Side-chain changes in a minibinder against an anti-sigma factor antagonist

The site on this target, an anti-sigma factor antagonist from Pseudonocardiaceae, mixes small and aliphatic side chains with polar and charged ones. A binder must cover the nonpolar surface without burying polar groups unpaired. Every structure and binding outcome below was computed, and none was measured.

Target sequence: MADEADPEQVMDLAVRRHGAARVVEVRGEVDMLTAPALRGRLREELGGAPQLVVVDLTGVTFLGSSGLAVLVAAAQQANDLGVRFRLVCTTRAVIRPLTATGLADVLDTCTTLEQALAGGTTTTPSG

Starting binder sequence: NPRSREMFLILLKKAIRRFAEYIEESGEPYLRDLARELQEYVETTDDVDEVVDAYRALLELFLR

Computed backbone of the complex, before any changes:
């Protein structure tokens, strides 16, 4: 009865390691109620200074201004720490707000997780 | 190592310009004036923190 879902159940976060990279999977709605949880997790993962942090937004159904602000702050932190920071963006719910706010030019975006992980490691020519 | 705070600064200023143009097309008159003032302000500074703060102000005012 009074045990209704809290705001964090509208959004789900999972963090996985892929070698030297950390992948933060986000599902659901990122708005004023849920953005603080995303902000905290990104600050934690970036603070560990991995070689790459990927935020996988393929499961995001709404990305509001609070979520956009979190992504800008995370990009700034990554830049300060020398951490590569990439987003996986495929849906209109994510691409439209990124484009409208100009963040599509600031943030390093990819269309698949495989692309995000591969582009950050190496391009050694055979020799 | 970081590409540079300079590159991030350049890209973020570009984002602010595009967002201000978006606001000019769809925002309330007072938001358009504020966006223009913030855009002009950030073009005169090399302080990344000030530019980030200006960008966040635009996001909070326009998109909530």

The 64-residue binder met the target mainly through its first and third helices. All changes were made to the binder, and each variant was built on and compared with the best design so far, the incumbent.

(1) With isoleucine in place of Pro2, Leu11 and Leu59, predicted affinity fell sharply. Pro2 had made no steady contact, but Leu11 had touched target Val106, and Leu59 target Leu68, Ala69 and Thr101. Isoleucine branches closer to the backbone than leucine and may have disturbed packing, but no reliable complex emerged to show which change mattered.

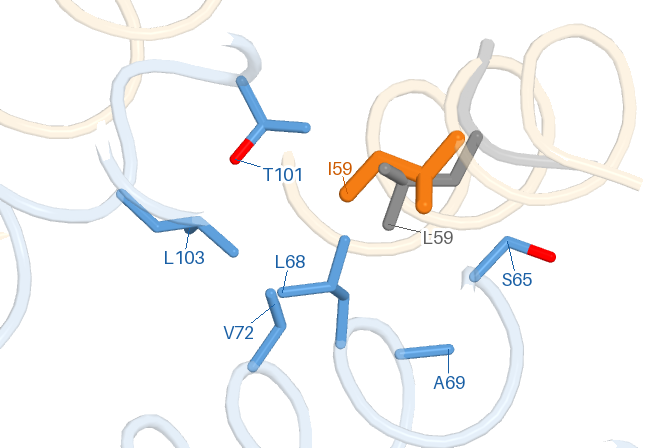
Isoleucine in place of Leu59 near target Leu68, Ala69 and Thr101, with the old side chain gray, the new one orange and target residues blue. Dashes in these pictures mark polar contacts in a single prediction; the text counts only contacts that most of the models share.

(2) In this model, aspartate in place of Phe8, lysine in place of Leu11 and alanine in place of Tyr22 left the binder far worse at binding. Phe8 had covered target Ala75, Gln76, Asn79 and Val106, and Tyr22 had rested on target Ala100. The binding position became uncertain, plausibly because two rings were lost and charges replaced nonpolar contacts.

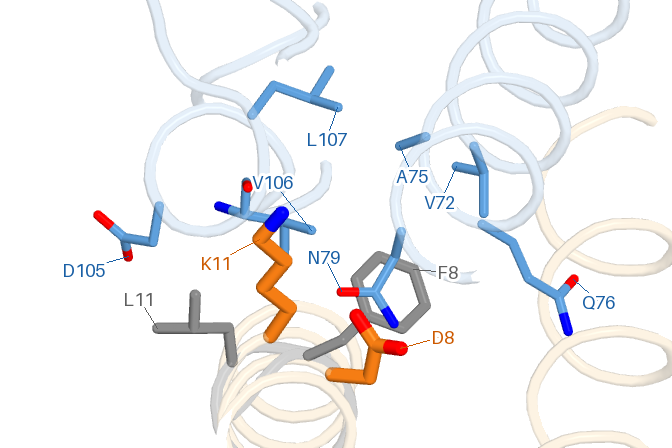
Aspartate in place of Phe8 and lysine in place of Leu11, overlaid on the earlier pose near target Gln76, Asn79 and Val106.

(3) Once leucine was introduced in place of Arg5, methionine in place of Phe19 and proline in place of Asp49, the predicted interaction weakened greatly. The original residues had respectively formed a salt bridge with target Asp80, packed against Thr101 and hydrogen-bonded to Gln76. No dependable pose remained. Proline may have strained the third helix, although its effect was not isolated.

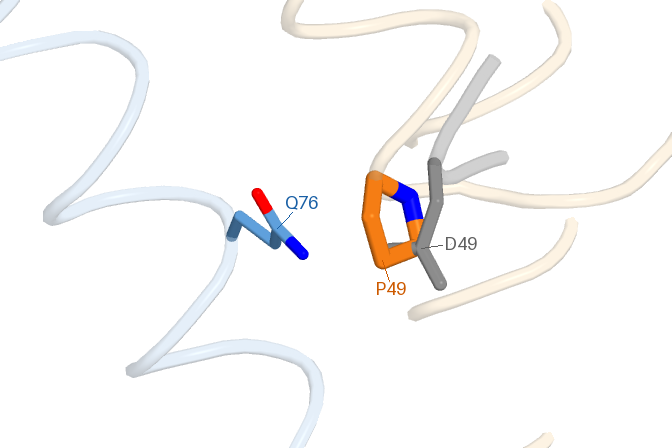
Proline in place of Asp49 near target Gln76.

(4) With arginine in place of Lys14, leucine in place of Phe19 and threonine in place of Val52, predicted affinity held roughly steady. Position 14 stayed out of contact, and Leu19 kept the packing on target Thr101. Thr52 exchanged valine's contact with target Val72 for packing and a hydrogen bond at Gln76, perhaps an even trade. The starting design remained the incumbent.

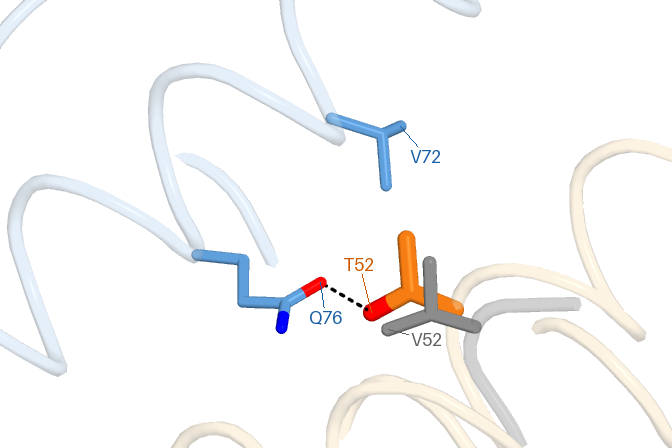
Threonine in place of Val52 near target Val72 and Gln76.

(5) Glycine in place of Ala15 appeared, in the model, to make the binder better at binding, and this variant became the incumbent. Alanine had pressed against target Gly102, whereas glycine only brushed Thr101, Gly102 and Val106. Binder Phe8 lost its contact with target Val106, and binder Tyr55 lost packing on Val72 and a hydrogen bond to Thr101. These losses did not explain the gain, though removing the methyl group may have eased crowding against the target loop.

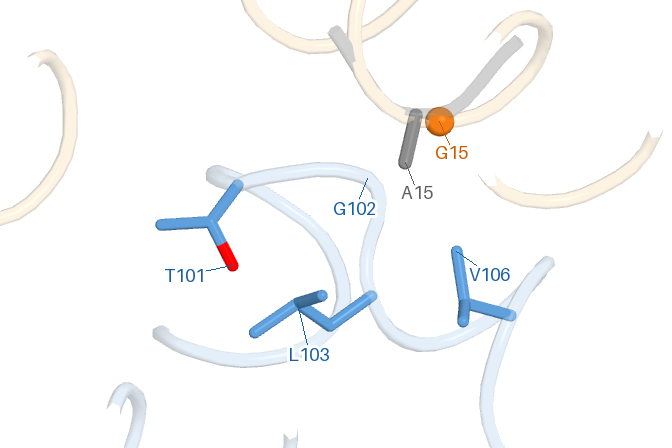
Glycine in place of Ala15 near target Thr101, Gly102 and Val106.

(6) With arginine in place of Leu11, histidine in place of Tyr22 and proline in place of Arg64, the predicted interaction strengthened. Leu11 had by then only grazed the target, whereas Arg11 hydrogen-bonded to the backbone of target Val106. His22 kept the packing on target Ala100 and added a hydrogen bond to its backbone, while Pro64 lightly touched target Ser65. Pairing exposed backbone groups may have helped. All three changes were carried forward.

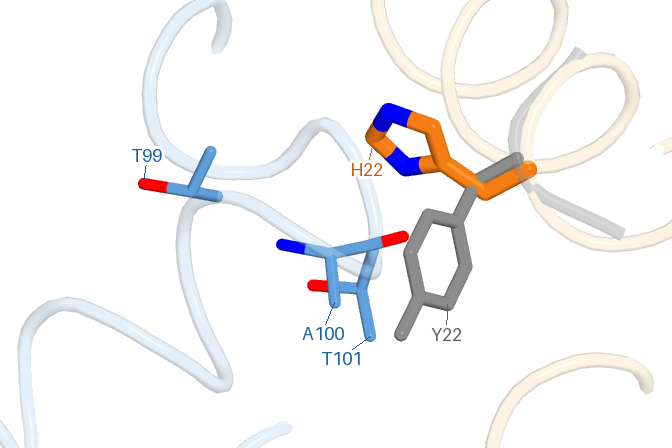
Histidine in place of Tyr22 near target Thr99, Ala100 and Thr101.

(7) Under glutamine in place of Arg5, predicted affinity was essentially unchanged. In the incumbent, Arg5 no longer formed its salt bridge and only skimmed target Asn79. Glutamine made similarly faint contact with target Asn79 and Asp80, suggesting that the positive charge contributed little. The change was not kept.

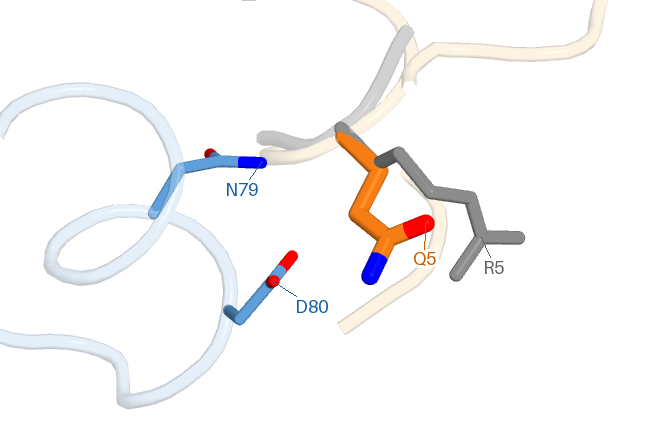
Glutamine in place of Arg5 near target Asn79 and Asp80.

(8) In the model, lysine in place of Phe8, asparagine in place of Val48 and lysine in place of Glu60 made binding much worse. Phe8 and Val48 had both packed on target Gln76, while Glu60 had scarcely reached target Ser65. The variant could not be placed reliably, possibly because two nonpolar contacts around the same target helix became polar together.

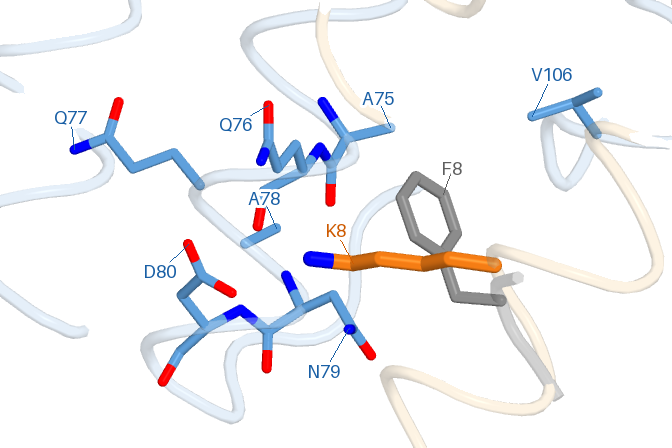
Lysine in place of Phe8, overlaid on the earlier pose near target Ala75, Gln76 and Asn79.

(9) Once tyrosine stood in place of Arg3, isoleucine in place of Leu59 and alanine in place of Leu61, the modelled interaction strengthened, giving a new incumbent. Arg3 had made no steady contact, but Tyr3 packed on target Arg84, hydrogen-bonded to Arg86 and bonded through its backbone to Asn79. Ile59 kept target Leu68, Thr101 and Leu103 while exchanging Ala69 for Ser65, and position 61 stayed clear of the target. Extending the interface onto the target's strands was a plausible source of the gain. Ile59, also present in variant 1, was evidently tolerable in this setting.

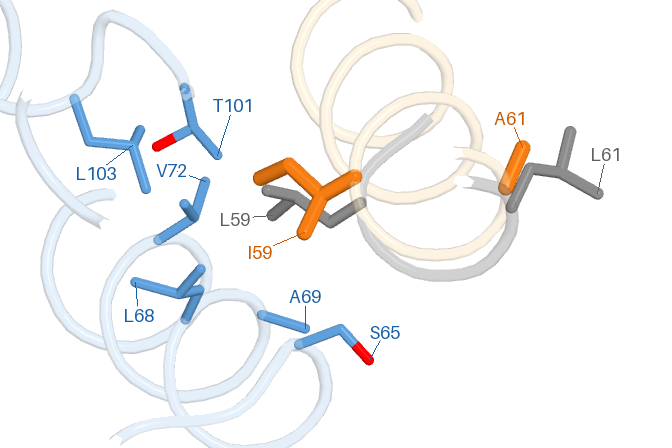
Isoleucine in place of Leu59 and alanine in place of Leu61, with target Ser65, Leu68, Thr101 and Leu103.

(10) With glutamate in place of Arg5, histidine in place of Phe8 and leucine in place of Arg11, predicted affinity dropped steeply. His8 preserved the ring's packing and added a hydrogen bond to target Gln76. However, Glu5 brought a like charge near target Asp80, Leu11 could not bond to the target Val106 backbone, and binder Tyr3 lost its hydrogen bonds. Repulsion and lost bonds probably outweighed the new contact.

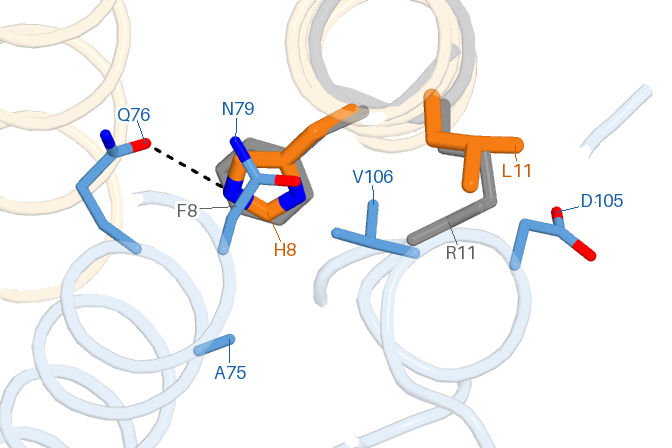
Histidine in place of Phe8 and leucine in place of Arg11 near target Gln76, Asn79 and Val106.

(11) Valine in place of Phe8, methionine in place of Leu12 and valine in place of Ile59 left the modelled binder far worse at binding, with no credible pose. Leu12 had packed on target Val106, and Phe8 and Ile59 had each covered a separate patch. Although all three positions stayed nonpolar, the shorter valines may have failed to reach their partners.

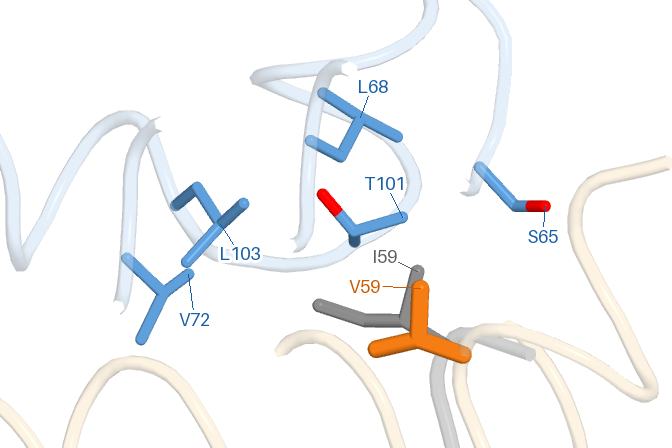
Valine in place of Ile59, overlaid on the earlier pose near target Leu68, Thr101 and Leu103.

(12) With valine in place of Pro2, methionine in place of Phe8 and serine in place of Asp49, the predicted interaction grew stronger, and all three changes were kept. Val2 packed on target Gly82 and Arg84, where proline had made no steady contact. Met8 retained only target Asn79, and Ser49 gave up the hydrogen bond to target Gln76. Binder Asn1 replaced Tyr3 as the partner of target Arg86, while Tyr3 packed on target Asp108 and binder Arg11 formed a salt bridge with it. The better-anchored N-terminus may have more than repaid the losses.

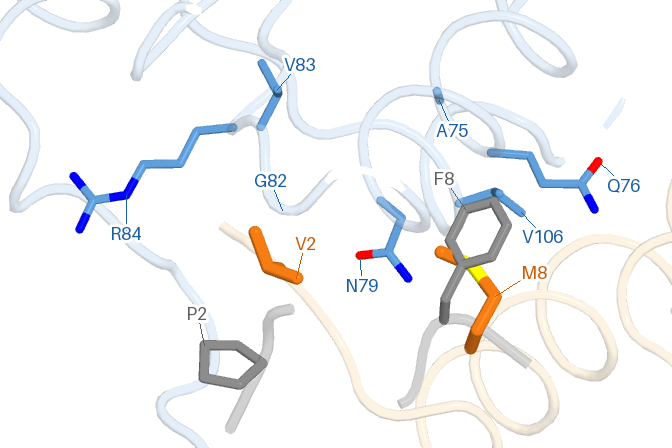
Methionine in place of Phe8 and valine in place of Pro2 near target Asn79, Gly82 and Arg84.

(13) Under glutamine in place of Val2, phenylalanine in place of Leu12 and proline in place of Arg18, computed affinity went far down. Phe12 reached target Val72 as well as Val106, but Gln2 lost its packing and Pro18 lost the salt bridge to target Asp105. Binder Asn1 and Tyr3 also lost hydrogen bonds. A mid-helix proline and a loosened N-terminus were both plausible causes.

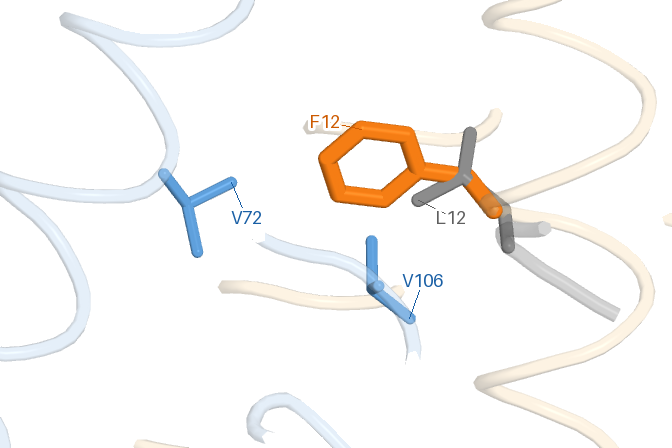
Phenylalanine in place of Leu12 near target Val72 and Val106.

(14) In this model, serine in place of Asn1 left the binder worse at binding. Asparagine had hydrogen-bonded to target Arg86 and packed on Thr122, whereas the shorter serine held neither. Binder Tyr3 and Arg11 also lost their polar links to target Asp108, despite added packing by binder Met8. This single change suggested that Asn1 helped hold the neighbouring contacts together.

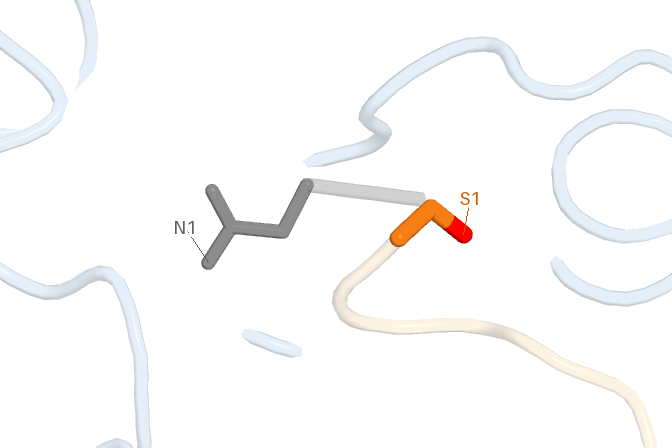
Serine in place of Asn1, with the old binder overlaid on the new pose and no target residue close enough to draw.

(15) Once methionine was put in place of Tyr3, lysine in place of Arg11 and asparagine in place of Arg18, the predicted interaction weakened markedly. Met3 kept the backbone bond to target Asn79 but lost Asp108. Lys11 reproduced neither arginine's bond to target Val106 nor its salt bridge, perhaps because it lacked the forked guanidinium group. Asn18 reduced the salt bridge with target Asp105 to a hydrogen bond.

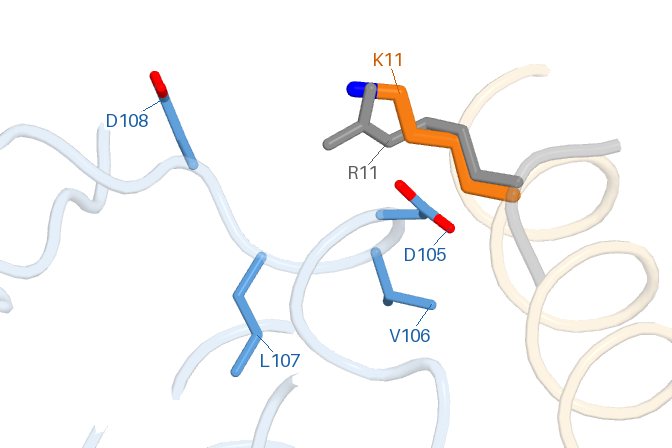
Lysine in place of Arg11 near target Asp105, Val106 and Asp108.

(16) With proline in place of Glu6, predicted affinity went down. Neither residue made steady target contact, yet binder Asn1, Val2 and Tyr3 lost contacts with target Arg86, Gly82 and Asn79, respectively. Proline may have reshaped the start of the first helix and displaced the preceding loop.

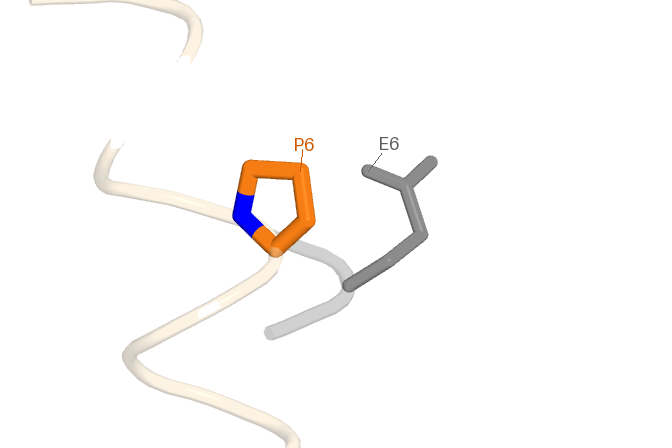
Proline in place of Glu6, with no target residue close enough to draw.

(17) Serine in place of Asn1, lysine in place of Arg18 and aspartate in place of Glu40 appeared, in the model, to worsen binding. Lys18 preserved the salt bridge with target Asp105, and position 40 remained out of contact. Ser1 again disengaged, and binder Val2 and Tyr3 lost contacts. Given variant 14, serine could have accounted for the decline.

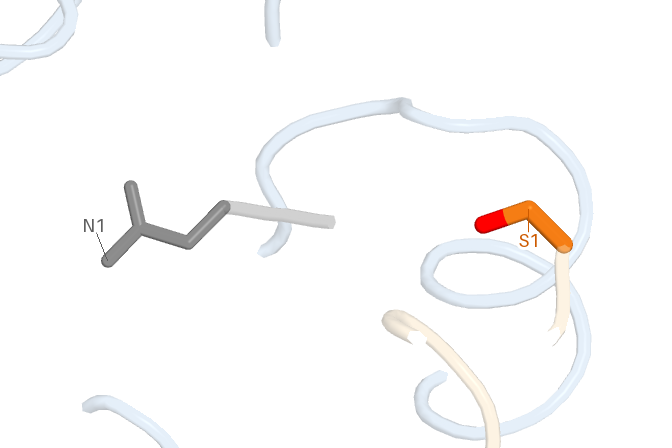
Serine in place of Asn1, with the old binder laid onto the new pose and no target residue within drawing range.

(18) With phenylalanine in place of His22, the predicted interaction persisted largely unaltered. In the incumbent, His22 packed on target Ala100 without its earlier hydrogen bond, and phenylalanine packed there too. Either ring apparently sufficed, and histidine was retained.

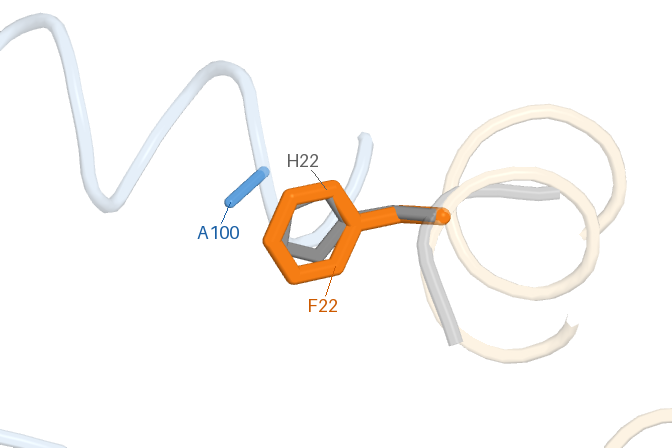
Phenylalanine in place of His22 near target Ala100.

(19) Under lysine in place of Arg11, asparagine in place of Gly15 and glutamate in place of Ile59, predicted affinity fell heavily. No trustworthy pose was obtained. Arg11's bonds to target Val106 and Asp108 were at stake, Asn15 may have crowded target Gly102, and Glu59 would have put a charge against target Leu68 and Leu103.

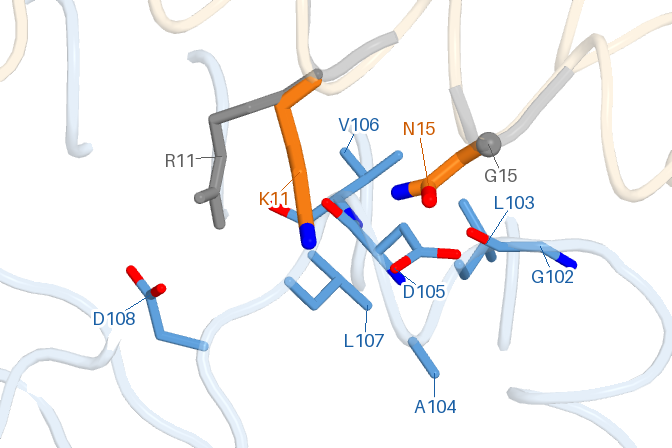
Lysine in place of Arg11 and asparagine in place of Gly15, overlaid on the earlier pose near target Gly102, Val106 and Asp108.

The best design was variant 12, which accumulated the changes from variants 5, 6, 9 and 12. It was predicted to bind far better than the starting design, with a confidently modelled interface.

Final binder sequence: NVYSREMMLIRLKKGIRRFAEHIEESGEPYLRDLARELQEYVETTDDVSEVVDAYRALIEAFLP

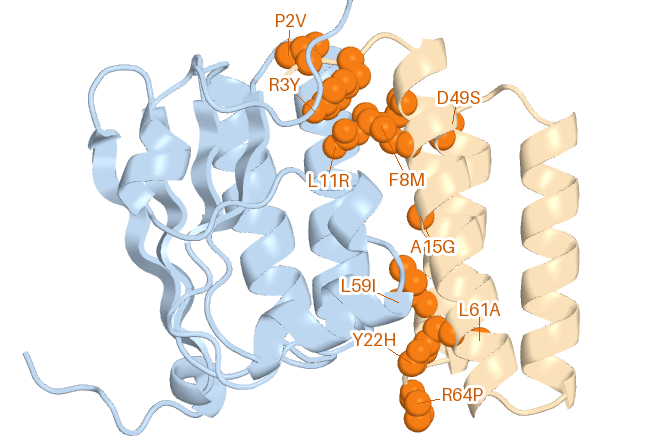
The final complex, with the target pale blue, the binder pale orange and side chains differing from the start as orange spheres.

The predictions favored a nonpolar core with polar anchors alongside it. In the core, binder Val48, Val52, Tyr55 and Ile59 covered target Gln76, Val72, Leu103 and Leu68, while Leu12, Phe19 and a ring at position 22 met target Val106, Thr101 and Ala100. Glycine was preferred to alanine at binder position 15, opposite target Gly102, and the improved designs carried phenylalanine or methionine at position 8.

The favored anchors were binder Arg11 and Tyr3 at target Asp108, a positive charge at binder position 18 facing target Asp105, and binder Asn1 at target Arg86, with Val2 packing beside it. Serine at position 1 and proline at position 6 each lowered predicted binding alone. Other things to avoid were inferred only from combined changes: charged or shortened side chains at binder positions 8 and 59, lysine at 11, an acid near target Asp80, and proline at helical positions 18 and 49.